Mutating a helical minibinder against human Hikeshi

The target is human Hikeshi: MFGCLVAGRLVQTAAQQVAEDKFVFDLPDYESINHVVVFMLGTIPFPEGMGGSVYFSYPDSNGMPVWQLLGFVTNGKPSAIFKISGLKSGEGSQHPFGAMNIVRTPSVAQIGISVELLDSMAQQTPVGNAAVSSVDSFTQFTQKMLDNFYNFASSFAVSQAQMTPSPSEMFIPANVVLKWYENFQRRLAQNPLFW

The starting design is an 83-residue minibinder: SPIQEEFEKLMERAEYHFEFAEKYYELGDPEYALLYFEFAARIFRKAAELAKKNNDPESYKEAIEYAEEAQKYAEEIQKELEK

Predicted starting complex, target first:
Amino acid sequence: MFGCLVAGRLVQTAAQQVAEDKFVFDLPDYESINHVVVFMLGTIPFPEGMGGSVYFSYPDSNGMPVWQLLGFVTNGKPSAIFKISGLKSGEGSQHPFGAMNIVRTPSVAQIGISVELLDSMAQQTPVGNAAVSSVDSFTQFTQKMLDNFYNFASSFAVSQAQMTPSPSEMFIPANVVLKWYENFQRRLAQNPLFW
Amino acid sequence: SPIQEEFEKLMERAEYHFEFAEKYYELGDPEYALLYFEFAARIFRKAAELAKKNNDPESYKEAIEYAEEAQKYAEEIQKELEK
Repeated sequence: MFGCLVAGRLVQTAAQQVAEDKFVFDLPDYESINHVVVFMLGTIPFPEGMGGSVYFSYPDSNGMPVWQLLGFVTNGKPSAIFKISGLKSGEGSQHPFGAMNIVRTPSVAQIGISVELLDSMAQQTPVGNAAVSSVDSFTQFTQKMLDNFYNFASSFAVSQAQMTPSPSEMFIPANVVLKWYENFQRRLAQNPLFW
Repeated sequence: SPIQEEFEKLMERAEYHFEFAEKYYELGDPEYALLYFEFAARIFRKAAELAKKNNDPESYKEAIEYAEEAQKYAEEIQKELEK
């Protein structure tokens, strides 16, 4: 039902189901993580009038979990990016995961997703410092896309002397653009934040 | 009174969502802005219903006006997203 993605890591699609309506992803080495993407897998929507509340949990200095509401995913917003780098010393939120401990280790944080009524979700207020500017994300994505394209295409470049008598010109085989496009799409499907 | 306290709590929560919607719109995420404007409108309407049950027409009017404003922003964003 859900996926969880961190840049430079394999996408997680096998959430631990801790209740009928509650799912958890483990995030090892969470201190190195700045952003997390949460998204709905497949085409099966939430039931009418329902959505998902998304929480981030990390151990405090005593090893006790601190939970913070990041935001929501719904049929109208099936994916979201959250900043977690500023949350690791933040104030806890009310949360539905209870006092029963999910399996924890000191270096592992968690993403919790609780399927709830939209009315219940609306009663909750997310932490404000998890919000991410999509302009900043777009700029970073665009720069990494350009760098990736340039590096890929340059590896196939030939001089005009190798192909024509005008040696000052460089040429790229026509299919290189297509190969780049297919590779970039595949990498995005595996890791939407690989940049 | 307990009813007035509940009304004020609902209004504060709805205002939080409204402001969060504005923040996401400014950050360039109109889909999330839409979600939070809709949440704000939903909670403002709950506050209005409480005020109506409590025979408080001033509070009812205030809550409905905010609900309608939030809904208006949501509808405008929905149209933008459908283009």

All structures and binding outcomes described here are computational estimates, and none has been measured.

The site on Hikeshi has three adjoining parts. Strand residues Phe72, Ala80 and Phe82 form a hydrophobic patch, bordered by Thr74 and Lys77 in a loop. A short helix presents Leu118, Asp119, Met121, Ala122 and Gln123, and a long loop continues from Gln124 to Val135. The binder lays its first helix along that long loop, while its second covers the strand patch and the short helix. Each trial modifies the reference, meaning the best design so far, which is initially the starting sequence.

1. Y32D replaces a tyrosine in the binder's second helix that hydrogen-bonds to the backbone of target Phe72 and packs against Phe72, Lys77, Ala80 and Phe82. The mutation is predicted to destabilize the complex and is dropped. The model cannot place this variant reliably, so there are no new contacts to inspect. Aspartate probably fails to fill the space left by the ring, and its charge would be costly to bury on a mostly hydrophobic patch, even with a lysine nearby.

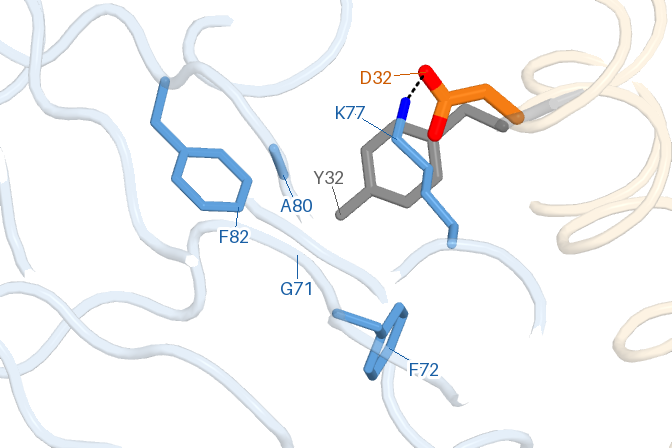
Y32D beside target Phe72, Lys77, Ala80 and Phe82, with the old side chain in gray, the new one in orange and target residues in blue. The close-ups each come from a single predicted structure, whose polar contacts are dashed; only those that persist from model to model count as bonds in the text.

2. R13Q/D29S alters two charged binder residues. Arg13, in the first helix, lies against target Gln123 and hydrogen-bonds to its backbone and side chain, while Asp29, in the loop between the helices, forms a salt bridge with target Lys77. By the model, this variant is far less likely to bind, and the reference stands. Again no trustworthy bound arrangement emerges. The shorter, neutral side chains plausibly give up polar anchors at separate ends of the site, though the loss cannot be apportioned between them.

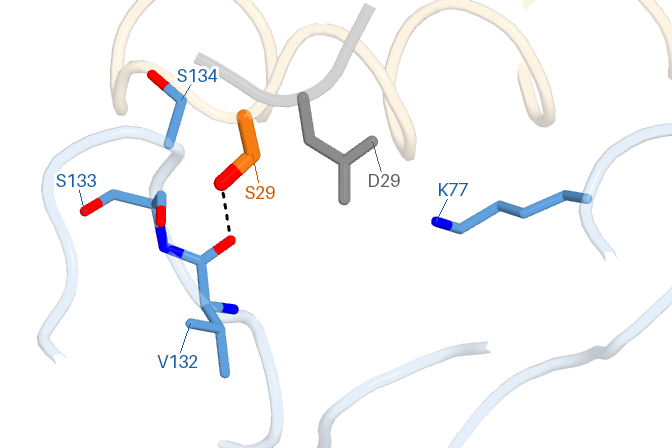
D29S with target Lys77, Val132, Ser133 and Ser134.

3. K23L/P30K changes binder Lys23, a first-helix residue that only grazes target Gly128 and Ala131, and Pro30, which begins the second helix and has no lasting target contact. The pair is predicted to be tolerated, without benefit, and is not kept. Leu23 just brushes target Ala131 and Lys30 stays clear of the interface, although binder Glu31 now packs against target Lys77. Position 23 seems too peripheral for a leucine to bury much surface.

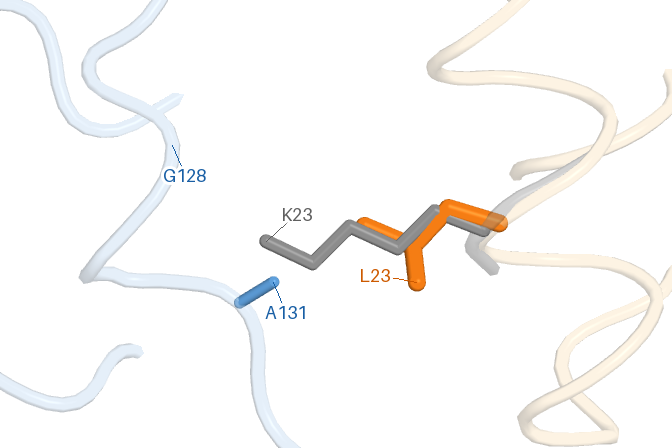
K23L near target Gly128 and Ala131.

4. P30K/E49Q pairs the same proline substitution with a change at Glu49, farther along the binder's second helix. Neither original residue holds a contact with Hikeshi. The combination is predicted to boost binding and becomes the reference. The new side chains also stay off the target, and the added packing of binder Glu31 against target Lys77 appeared in trial 3 without a gain, so the contacts do not explain the result. Reduced negative charge or an altered start to the helix might contribute, but neither mutation can be credited alone.

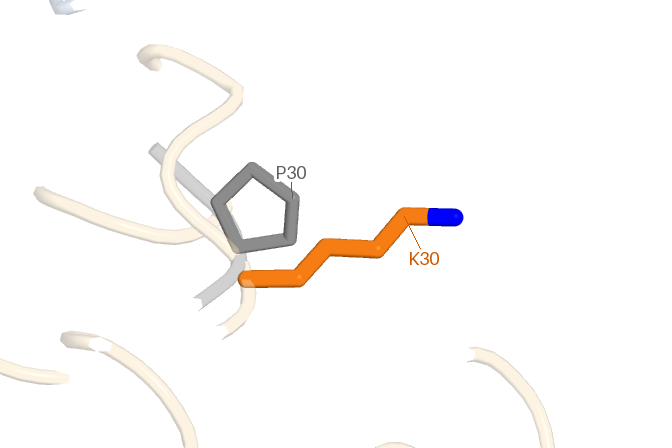
P30K on the binder, with no target residue close enough to be drawn.

5. L27Y puts an aromatic ring at the end of the binder's first helix, where leucine rests on target Ser133 and hydrogen-bonds to it through the backbone. Affinity is expected to stay about the same, so the leucine remains. Tyr27 spreads across target Ala131, Val132 and Ser133. Elsewhere, binder Tyr16 and Asp29 gain hydrogen bonds to target Gly128 and Ser134, respectively, and binder Lys46 pairs with target Asp119, while binder Tyr32 loses target Phe82. The added interactions may be too exposed to water to yield a net gain.

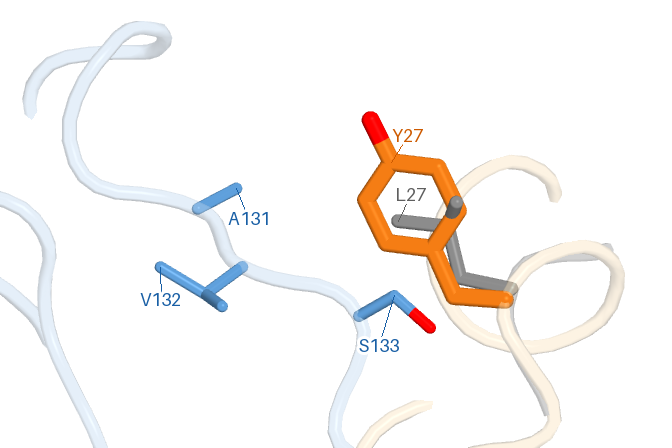
L27Y alongside target Ala131, Val132 and Ser133.

6. L27T/Q49E exchanges that same leucine, next to target Ser133, for a small polar residue and restores glutamate at the binder's noncontacting position 49. The variant is about as likely to bind as the reference, by the model, and is set aside. Thr27 touches target Ser133 and Val135, and its backbone hydrogen-bonds to Ser134 and Val135. Binder Arg13 and Tyr16 engage the long loop more fully, but binder Tyr24 and Tyr32 lose target Ala131 and Phe82, respectively. This looks like a trade between comparable sets of contacts.

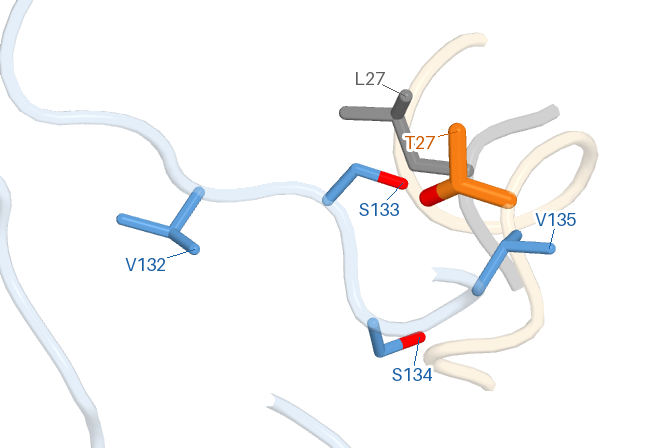
L27T with the target segment from Val132 to Val135.

7. L27A/Q49E trims the binder side chain lying on target Ser133 to a methyl group, again with glutamate at position 49, off the interface. Predicted binding is essentially unchanged, and neither mutation is carried forward. Ala27 only skims target Ser133 and Ser134, and binder Tyr32 again loses target Phe82. Since alanine serves about as well, the leucine side chain probably contributes little.

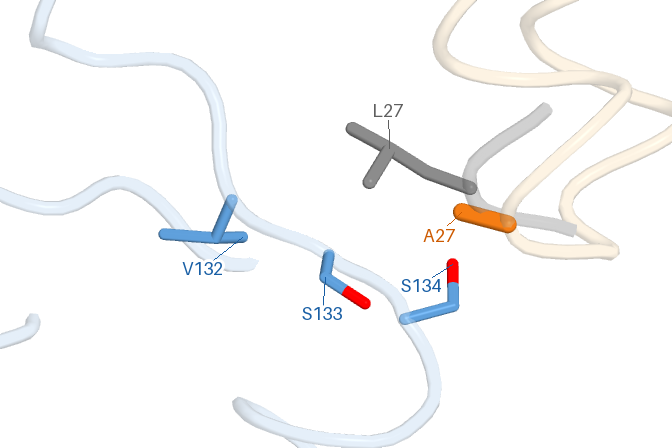
L27A near target Val132, Ser133 and Ser134.

8. F20W/L27W enlarges two residues of the binder's first helix: Phe20, which sits against target Pro126 and Gly128, and Leu27, beside target Ser133. Together they are expected to enhance affinity, and both enter the reference. Trp20 lies over target Gly128 and Ala131, and Trp27 covers Ala131, Val132 and Ser133. Binder Glu31 also reaches target Gly76, while binder His17, Tyr24 and Tyr32 lose their packing with target Thr125, Ala131 and Phe82, respectively. Broad indole rings plausibly suit a loop whose small residues leave the backbone accessible. Tyrosine at position 27 reached the same residues without a gain, so any benefit there may depend on the larger ring, but this trial does not separate the tryptophans.

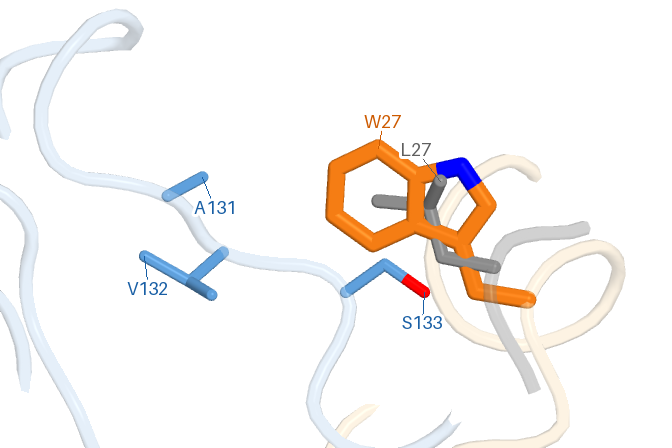
L27W against target Ala131, Val132 and Ser133.

9. K23R/E31S swaps the basic group at binder position 23, now out of contact, and shortens second-helix Glu31, which leans on target Gly76 and Lys77. The changes are predicted neither to stabilize nor to destabilize the complex, and the reference is retained. Ser31 hydrogen-bonds to the backbone of target Gly76 and still touches Lys77, while binder Arg13 and His17 pick up target Thr125. Arg23 finds no partner. A small polar residue can apparently stand in for glutamate at this edge.

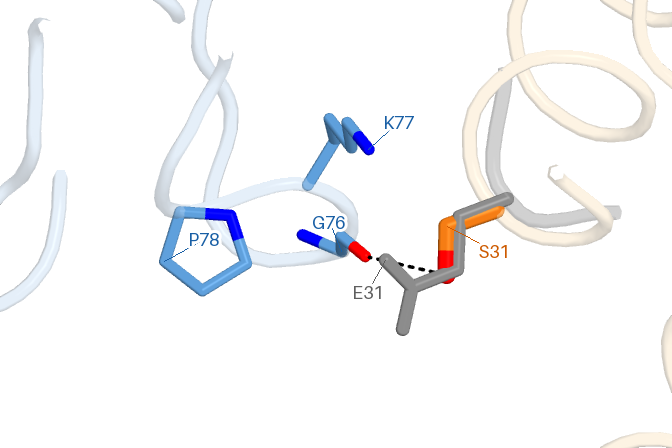
E31S beside target Gly76, Lys77 and Pro78.

10. Y16W/I43V involves both contacting helices of the binder. Tyr16 packs against target Thr125 and hydrogen-bonds to the backbone of Pro126 and Gly128, while Ile43 meets target Ala122 and Gln123. This pair is predicted to be advantageous and gives the new reference. Trp16 forgoes the hydrogen bonds and lies on target Thr125 and Pro126, Val43 keeps only Ala122, and binder His17 regains Thr125. Wider ring packing may outweigh bonds that water could equally supply, or the smaller valine may let the helices settle more closely. Their separate effects are unknown.

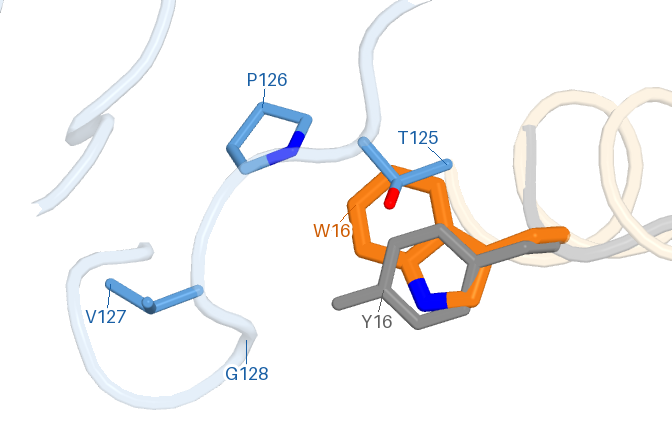
Y16W with target Thr125, Pro126, Val127 and Gly128.

11. R42Y replaces an arginine in the binder's second helix that forms a salt bridge with target Asp119 and touches Ala122. The mutation is predicted to be tolerated but offers no advantage, so arginine stays. Tyr42 packs against the same target residues, and binder Lys46 reaches target Gln123, while binder His17 and Trp27 lose target Thr125 and Ala131, respectively. Ring packing appears to compensate for the missing ion pair.

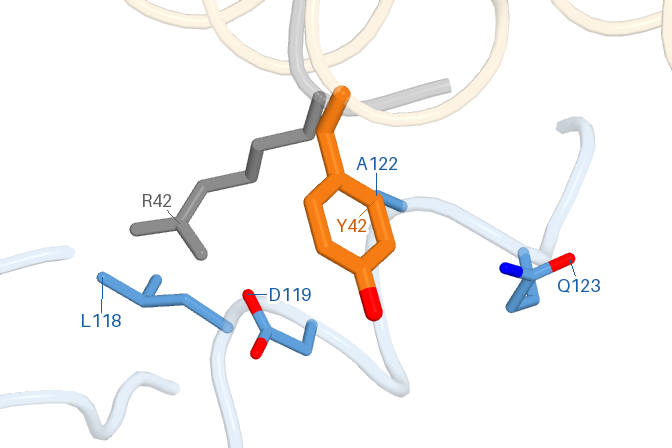
R42Y among target Leu118, Asp119, Ala122 and Gln123.

12. K23R/K30E/Q49E changes three binder residues that make no persistent contact with Hikeshi. The set is predicted to diminish binding slightly and is not adopted. None of the replacements engages the target, so direct contacts offer no explanation. The binder does become more negative, the opposite of the shift in trial 4, which would fit a weak electrostatic effect without establishing one.

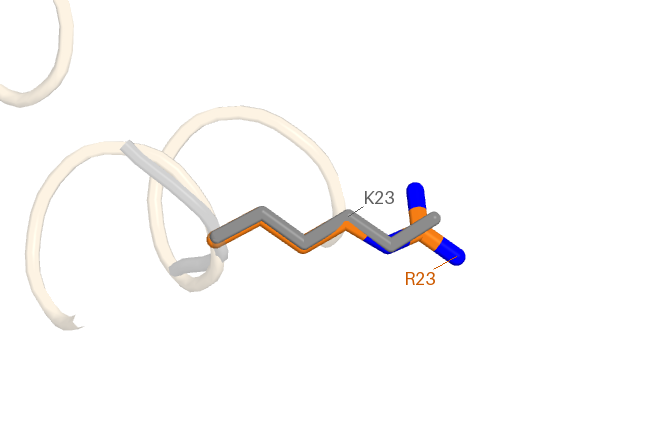
K23R on the binder, with no target residue within drawing range.

13. W27T removes the binder indole that covers target Ala131, Val132 and Ser133, at a position whose backbone hydrogen-bonds to Ser134. This is expected to reduce affinity, and the reference keeps its tryptophan. Thr27 preserves the backbone bond but loses the packing. Binder His17 and Trp20 also slip off target Thr125 and Gly128, respectively, and binder Arg42 shifts from target Ala122 to Leu118. As a single mutation, this isolates a contribution from Trp27. Threonine looked equivalent to leucine in trial 6, so the likely cause is the missing indole, which may help seat the first helix along the loop.

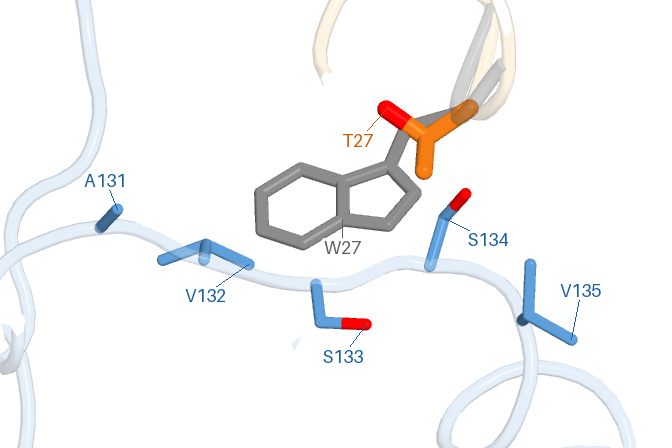
W27T alongside the target segment from Ala131 to Val135.

14. K23R/E26D/Q49E makes two conservative swaps in the binder's first helix and restores glutamate in the second, all at positions without a stable target contact. The model predicts much the same binding, and the reference is unchanged. The new side chains remain off the interface. Because K23R and Q49E also occur in trial 12, the slight loss there may owe more to K30E, although that mutation is never tested alone.

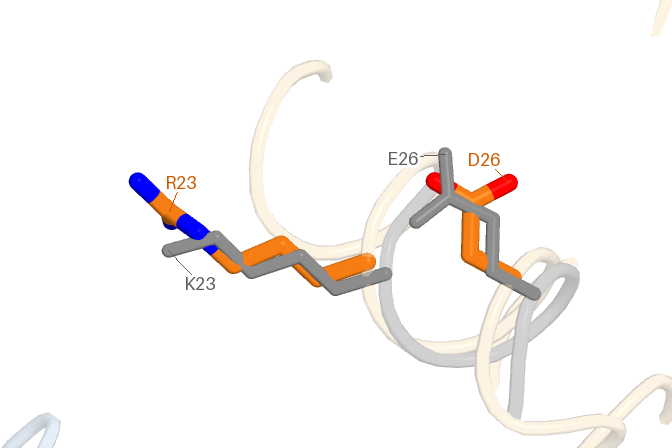
K23R and E26D on the binder, with no target residue near enough to be shown.

The best design overall is the reference from trial 10: SPIQEEFEKLMERAEWHFEWAEKYYEWGDKEYALLYFEFAARVFRKAAQLAKKNNDPESYKEAIEYAEEAQKYAEEIQKELEK

It carries Y16W/F20W/L27W/P30K/I43V/E49Q. By the model, it is far more likely to bind than the starting design, and its interface is predicted with confidence.

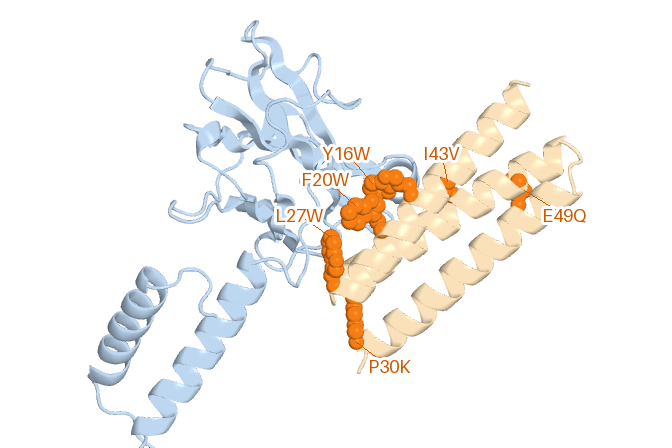
The final complex, with Hikeshi in pale blue, the binder in pale orange and the side chains that differ from the start as orange spheres.

The predictions favor a binder that lays large aromatic rings along Hikeshi's long loop, with Trp16 on target Thr125 and Pro126, Trp20 on Gly128 and Ala131, and Trp27 on Ala131 through Ser133. Of these, only Trp27 is supported by a single mutation. On the binder's second helix, they favor Tyr32 over the target's Phe72 patch. Binder Leu35, Tyr36 and Phe39 complete that hydrophobic contact, though they are never varied, and Val43 supplies a compact partner for target Ala122.

Around this core, the favored design keeps binder Arg13 and His17 hydrogen-bonded to the target's Ala122 to Gln124 segment, and binder Asp29 paired with target Lys77. There is more latitude at binder position 31, which accepts glutamate or serine, and at 42, which accepts arginine or tyrosine. The predictions argue against putting aspartate at 32, removing Arg13 and Asp29 together, shrinking Trp27 and, more tentatively, adding negative charge around position 30.